The target is a DUF4440 domain-containing protein from Psychromicrobium lacuslunae: MSAVVERFLSAFVSGTEAAQRAELLREVLLPEAIIVRTCGQQPAIYSVEEFIAPRIELLSSGRFENFREWLVSSQIEVFGDIAQAWCRYSKSWTEAGEEHLEHGMKTVHLIRTGDEWRISAMAWDDERSGLKIPDFQPRDPAIA

The starting binder is a nanobody, numbered sequentially along its chain: EVQLVESGGGLVQAGGSLRLSCVASGIDLSDDTLAWYRQPPGNERDWVATIEGDKINYADSVKGRFTVSRDNAKNTLYLQMNSLEPEDTATYYCWDDDQFIWGQGTLVTVSS

Computed backbone of the complex, before any changes:
Amino acid sequence: MSAVVERFLSAFVSGTEAAQRAELLREVLLPEAIIVRTCGQQPAIYSVEEFIAPRIELLSSGRFENFREWLVSSQIEVFGDIAQAWCRYSKSWTEAGEEHLEHGMKTVHLIRTGDEWRISAMAWDDERSGLKIPDFQPRDPAIA
Amino acid sequence: EVQLVESGGGLVQAGGSLRLSCVASGIDLSDDTLAWYRQPPGNERDWVATIEGDKINYADSVKGRFTVSRDNAKNTLYLQMNSLEPEDTATYYCWDDDQFIWGQGTLVTVSS
Repeated sequence: MSAVVERFLSAFVSGTEAAQRAELLREVLLPEAIIVRTCGQQPAIYSVEEFIAPRIELLSSGRFENFREWLVSSQIEVFGDIAQAWCRYSKSWTEAGEEHLEHGMKTVHLIRTGDEWRISAMAWDDERSGLKIPDFQPRDPAIA
Repeated sequence: EVQLVESGGGLVQAGGSLRLSCVASGIDLSDDTLAWYRQPPGNERDWVATIEGDKINYADSVKGRFTVSRDNAKNTLYLQMNSLEPEDTATYYCWDDDQFIWGQGTLVTVSS
């Protein structure tokens, strides 16, 4: 299960590879998956393609350099062909010559179809003023 | 319903100026991080500029020629484009970082 979430997060890269790496999202998401962004705003509910398209445009735009996301930790519960994951994740990039590091939480619902686990639903929220993940010690796997 | 609608595009000769507007409905822009992007014909969408609070950053290709501003009372983001070049020909989009939404775009054509 964590490998599915890690594969999902690995899809978010900046530059000319952004569109190609977005194919990973179609591999790990059920076609009917529901993705919800809150992030301090009214919930935005996306279909798979509604989720993917704006992220390709942003990540391939030249605004961001060295954009990455990775899984910091997860708590996974499984019963038969259903699972849930409560995930701490991080993302980093360079923008206008400045380095950025941000953290958040994802809740992920997974369904096993045949021999594969796929994401059926996900929601996420990110740290901001007034909302912090306590005692968070993220390690970028590429740096550690 | 949350929407961003761009306007002010058109045909202009090289060296000319245009002012683009992006009006929001369904949200208040005043605290949001906002950006302008452009898509040249047959190419990828390129970042132009971002405004976050009082901080404004520009892509190198537009520095000194383009100016971003916002009018919170009108819930509007602006792009003033001066000294336009044929390479500035594109569909221009506004983007709200906080809402994660695009506008519909407005076409700017710069003729030589």

All structures and binding effects here are computed, not measured, and may be mistaken.

## Variant 1: A35I

The binder's A35, in CDR1, only grazes the target's R63. With A35I, the nanobody is predicted to bind much worse than the starting design, which remains the running best. No reliable pose emerges. A likely reason is that branched isoleucine needs more room than this position offers.

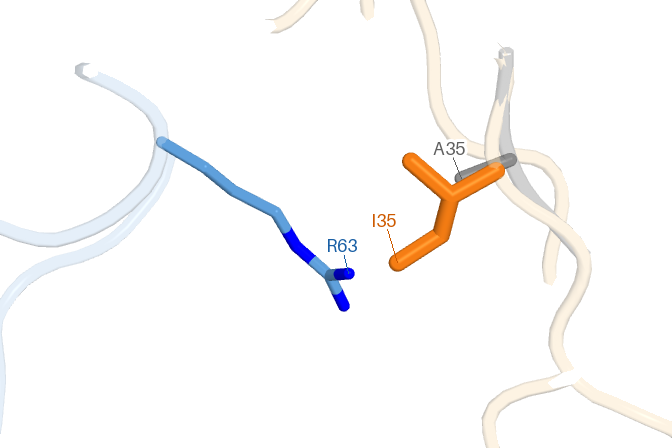
A35I beside the target's R63, overlaid on the earlier pose, with the old side chain gray, the new one orange and target residues blue. These views use one predicted model apiece and draw its polar contacts as dashes; a bond that most other predictions lack is treated as absent in the text.

## Variant 2: E52S + Q99N

The binder's E52, in CDR2, has no lasting contact with the target, while Q99, in CDR3, rests against the target's Q41 and hydrogen-bonds to it. The pair of edits is predicted to bind much worse and gives no dependable pose. Asparagine keeps the amide but is a carbon shorter, so it may fall short of Q41, although E52S could also be responsible.

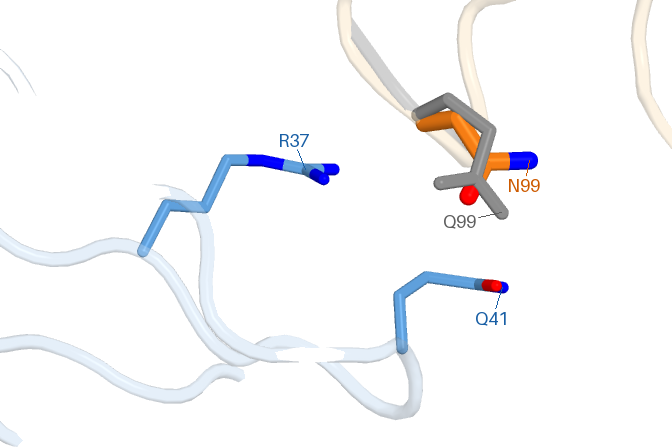
Q99N overlaid on the earlier pose, with the target's R37 and Q41.

## Variant 3: F100D

In CDR3, the binder's F100 lies against the target's R37, R55 and L58. Substituting aspartate yields a variant predicted to bind far worse, with no clear placement on the target. An acid might seem to suit the arginines, but aspartate probably gives up the ring's packing without reaching far enough to pair well with them.

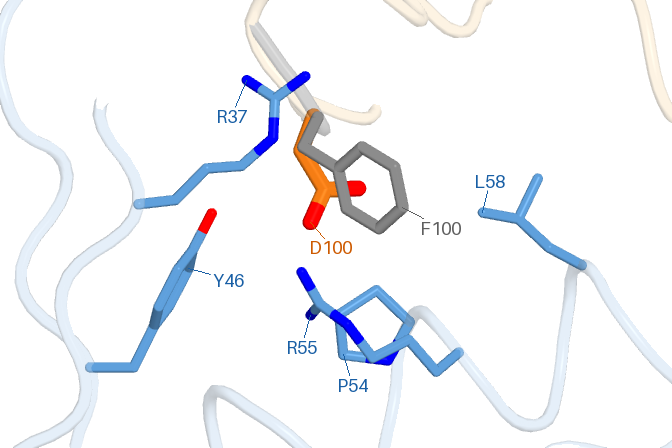
F100D overlaid on the earlier pose, among the target's R37, R55 and L58.

## Variant 4: W95V

The binder's W95, in CDR3, packs against L58 on a target helix. The valine variant is predicted to bind much worse, and its position is uncertain. Valine is hydrophobic too, but so much smaller that it presumably leaves a gap where the indole covered L58.

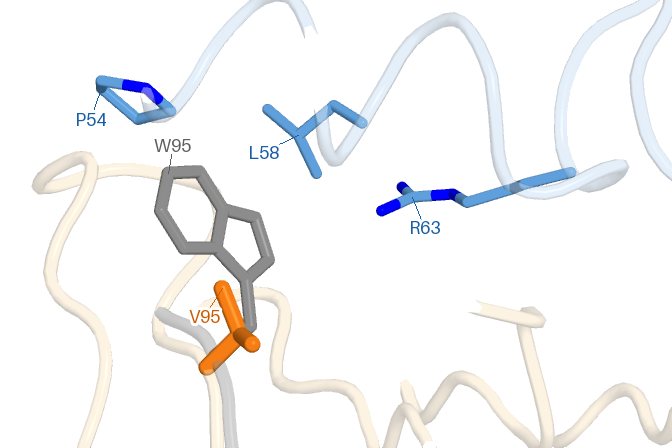
W95V overlaid on the earlier pose, near the target's P54, L58 and R63.

## Variant 5: W95D + D97S + F100I

All of these edits fall in CDR3. The binder's W95 touches the target's L58, D97 forms a salt bridge with R63, and F100 contacts R37, R55 and L58. Together the edits are predicted to bind far worse, leaving no trustworthy pose. They strip aromatic surface, put a charge beside a leucine and remove an ion pair, and any of these could account for the result.

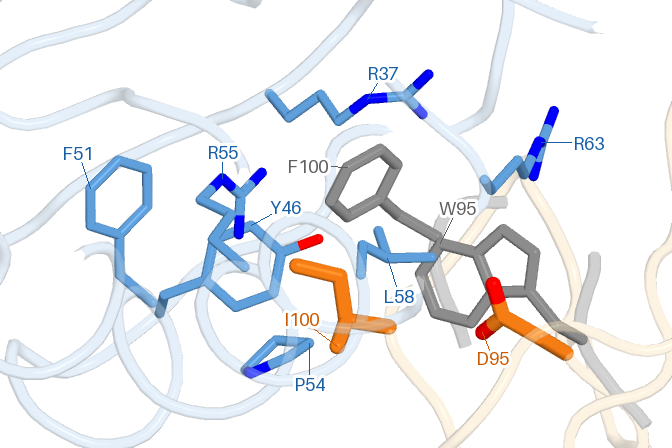
F100I and W95D overlaid on the earlier pose, with target residues including R37, R55, L58 and R63.

## Variant 6: T50D

The binder's T50, in CDR2, lightly brushes the target's R63 and E95. Here the variant is predicted to bind much worse than the running best, and no convincing complex forms. An acid at this spot could be attracted to R63, but it may also be repelled by E95 and costly to shield from water.

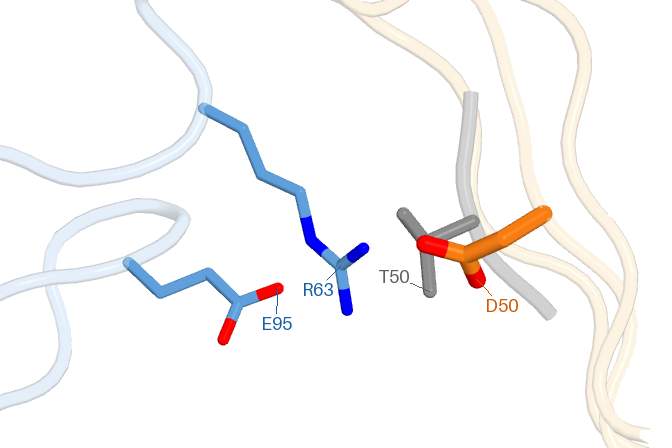
T50D with the target's R63 and E95.

## Variant 7: Q99E + F100I

The binder's Q99 hydrogen-bonds to the target's Q41, and its neighbor F100 sits against R37, R55 and L58. This combination is predicted to bind far worse, without a well-defined pose. Glutamate cannot donate a hydrogen bond as glutamine does, and isoleucine offers the arginines neither a flat face nor a charge. Either loss might matter.

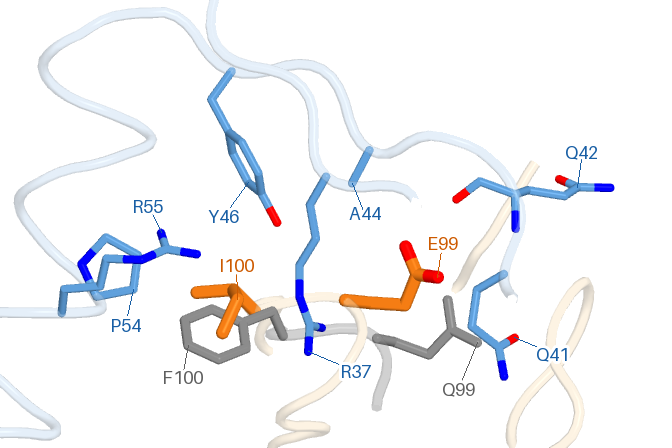
F100I and Q99E with target residues including R37, Q41, Y46 and R55.

## Variant 8: K55S + D97S + D98Y

The binder's K55, in CDR2, forms a salt bridge with the target's E98. In CDR3, D97 pairs with the target's R63, and D98 makes a backbone hydrogen bond to R37. The variant is predicted to bind much worse and cannot be placed reliably. Serine cannot sustain either salt bridge, which is a plausible cause, though the bulky tyrosine may contribute.

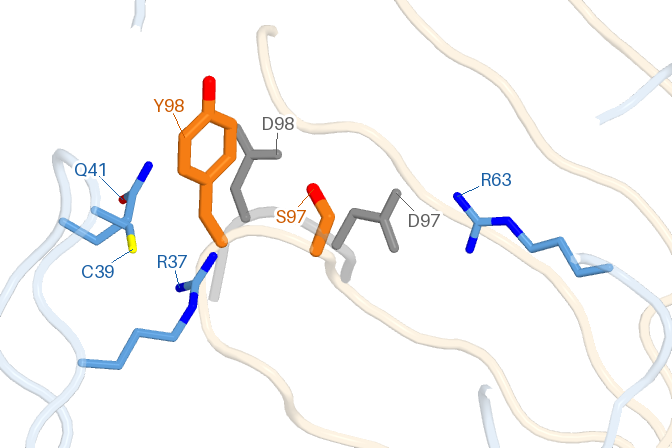
D98Y and D97S overlaid on the earlier pose, with the target's R37, Q41 and R63.

## Variant 9: F100L

This edit keeps a hydrophobic side chain where the binder's F100 meets the target's R37, R55 and L58. The leucine variant is predicted to bind far worse, with no settled pose, so the starting design is still the running best. Hydrophobicity alone seems insufficient here. An aromatic ring can interact favorably with arginine's positive charge in a way that leucine cannot.

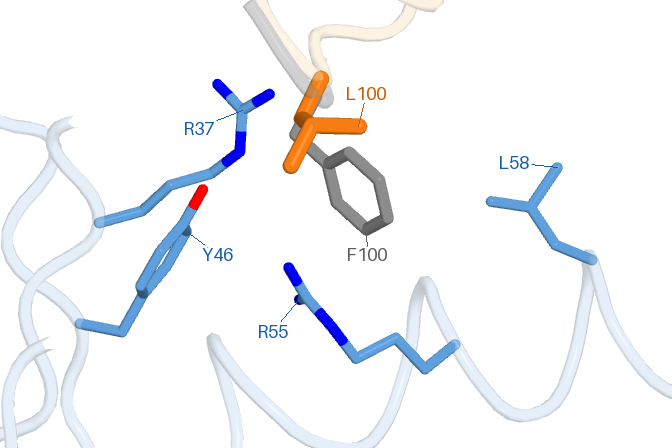
F100L with the target's R37, Y46, R55 and L58.

## Variant 10: L29I + D98N + F100E

The binder's L29, in CDR1, makes no regular contact with the target. D98 hydrogen-bonds through its backbone to the target's R37, and F100 packs against R37, R55 and L58. This variant is predicted to bind better, and it becomes the running best with all its edits carried forward.

I29 stays clear of the target, and N98 preserves the backbone bond. E100 gives up the contact with L58 but still lies against R37 and now forms salt bridges with R37 and R55. Glutamate's extra carbon probably provides the reach that aspartate lacked. This is an appealing explanation, but the gain belongs to the set, since none of these edits is tested alone.

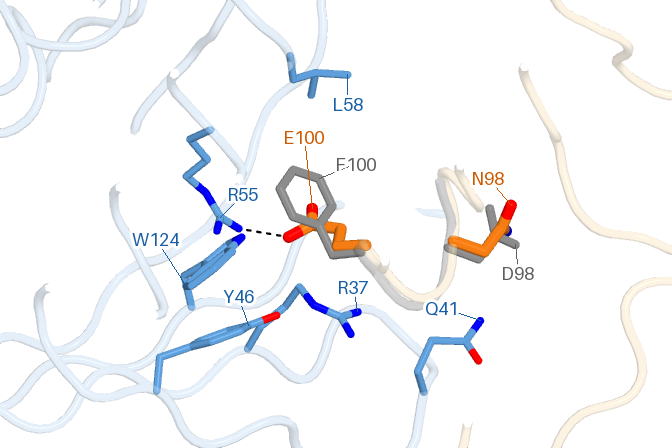
F100E and D98N with target residues including R37, Q41, Y46 and R55.

## Variant 11: N57M

The binder's N57, in CDR2, rests on A96 in a target loop. With methionine there, the nanobody is predicted to bind much worse than the running best and has no reliable pose. A nonpolar side chain looks reasonable beside alanine, so the contacts do not explain this. Perhaps CDR2, as it stands, cannot position the longer residue.

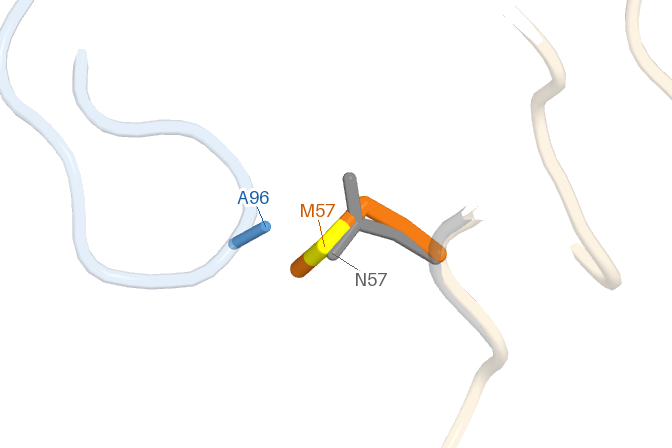
N57M overlaid on the earlier pose, beside the target's A96.

## Variant 12: T50E

Glutamate replaces the binder's T50, which is only just in contact with the target's R63 and E95. The result is predicted to bind far worse. E50 does form a salt bridge with R63, but it also comes close to the like charge of E95, and the binder's N57 loses its contact with A96. Repulsion from E95 would fit the outcomes of both acids tried here, and suggests that a new salt bridge can cost more than it brings.

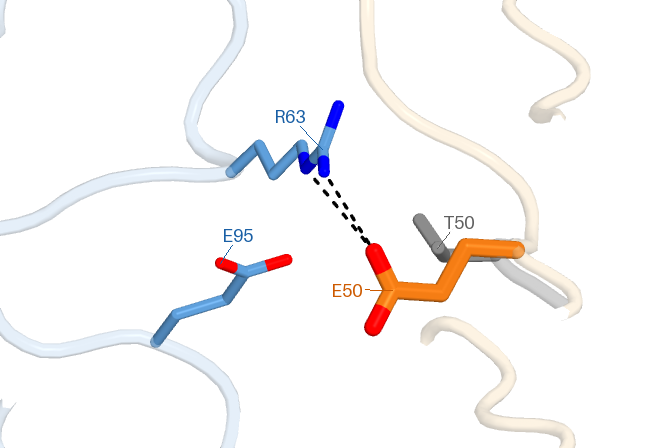
T50E with the target's R63 and E95.

## Variant 13: W95Y + E100D

The binder's W95 covers the target's L58, while E100 pairs with R37 and R55. Although both edits are conservative, the variant is predicted to bind much worse, and its pose is unresolved. Each shortens a contacting side chain. The outcome agrees with the earlier results for W95V and F100D, but does not show which edit matters more.

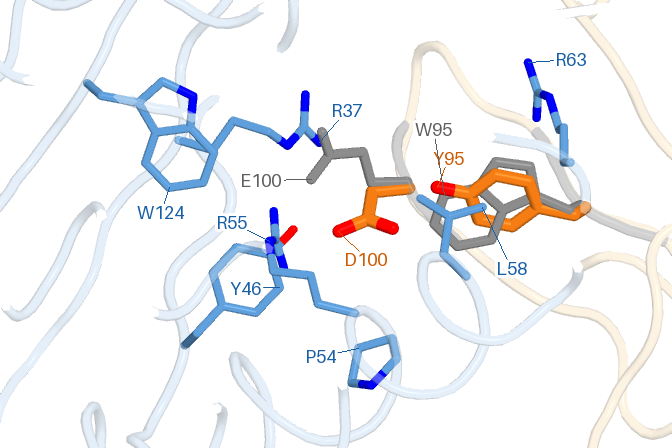
E100D and W95Y overlaid on the earlier pose, with target residues including R37, R55 and L58.

## Variant 14: N57E + N98Y

The binder's N57 touches the target's A96, and N98 makes the backbone hydrogen bond to R37. Changing both gives a nanobody predicted to bind far worse, with no credible pose. Glutamate may bring negative charge too near the target's E95, or tyrosine may disturb the CDR3 backbone. Tyrosine has appeared at position 98 only alongside other edits, so its own effect is unknown.

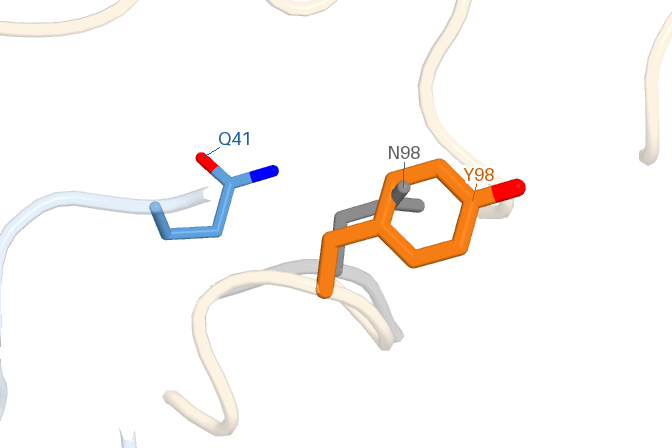
N98Y overlaid on the earlier pose, near the target's Q41.

## Variant 15: E52K

This edit reverses the charge of the binder's E52, a CDR2 residue with no persistent target contact. The variant is predicted to bind better and takes over as the running best. K52 makes no lasting contact either, so direct interactions do not explain the gain. One possibility is longer-range attraction, since CDR2 faces the target's acidic E95 and E98.

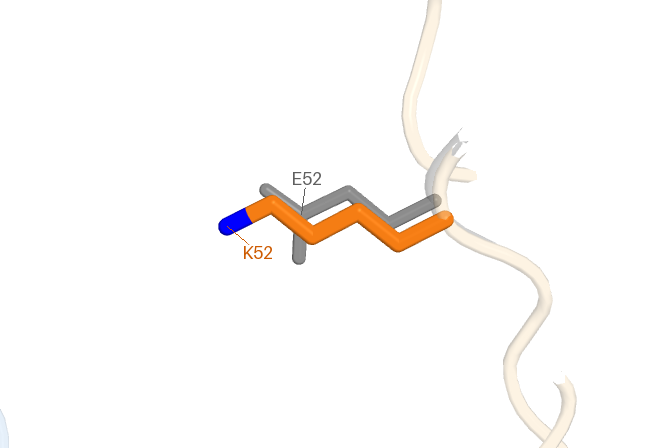
E52K, with no target residue close enough to be drawn.

## Variant 16: I56P + N57M

In CDR2, the binder's I56 has no stable contact with the target, and N57 sits against the target's A96. Made on the design carrying K52, the pair is predicted to bind better, and both edits are kept.

P56 remains off the target, while M57 packs against E95 as well as A96. Elsewhere, the binder's W47 gains contact with the target's G62, and E100 gains a hydrogen bond to Y46. The same methionine was unfavorable in variant 11, so its effect appears to depend on context. Proline may restrain the backbone in a shape that presents M57 well, but K52 is also new since then and could play a part.

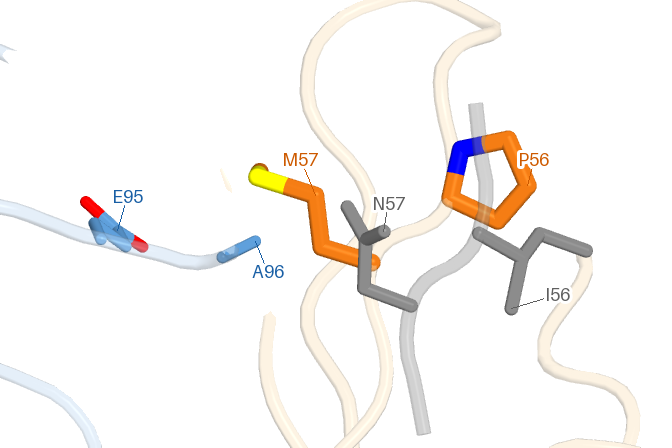
N57M and I56P with the target's E95 and A96.

## What the target asks of a binder

The best design overall carries L29I + E52K + I56P + N57M + D98N + F100E. It is predicted to bind much better than the starting nanobody, with a confidently modelled interface.

Its sequence is: EVQLVESGGGLVQAGGSLRLSCVASGIDISDDTLAWYRQPPGNERDWVATIKGDKPMYADSVKGRFTVSRDNAKNTLYLQMNSLEPEDTATYYCWDDNQEIWGQGTLVTVSS

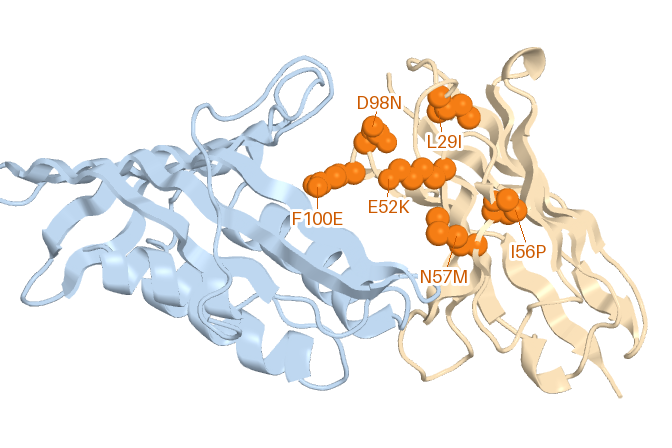
The whole final complex, with the target pale blue, the binder pale orange and side chains that differ from the start as orange spheres.

The predictions favor aromatic cover for the target's L58, supplied by the binder's W95 and the framework residues Y37 and W102. The binder's W47 packs along the target's S61, G62 and R63 and makes a backbone hydrogen bond with S61. Of these aromatics only W95 is varied, and every variant replacing it is predicted to bind worse.

Around this patch, the predictions favor matched charges with enough reach. The binder's E100 meets the target's R37 and R55, D97 meets R63, K55 meets E98, and R45 meets E57. The binder's Q99 supplies an amide for the target's Q41, and position 98 holds R37 through its backbone. In CDR2, lysine is favored at 52, while methionine at 57 is favored only in the design that also has P56 and K52.

The changes to avoid, on these predictions, are a bulky residue at the binder's position 35, an acid at 50, a smaller side chain at 95, and aspartate or an aliphatic residue at 100.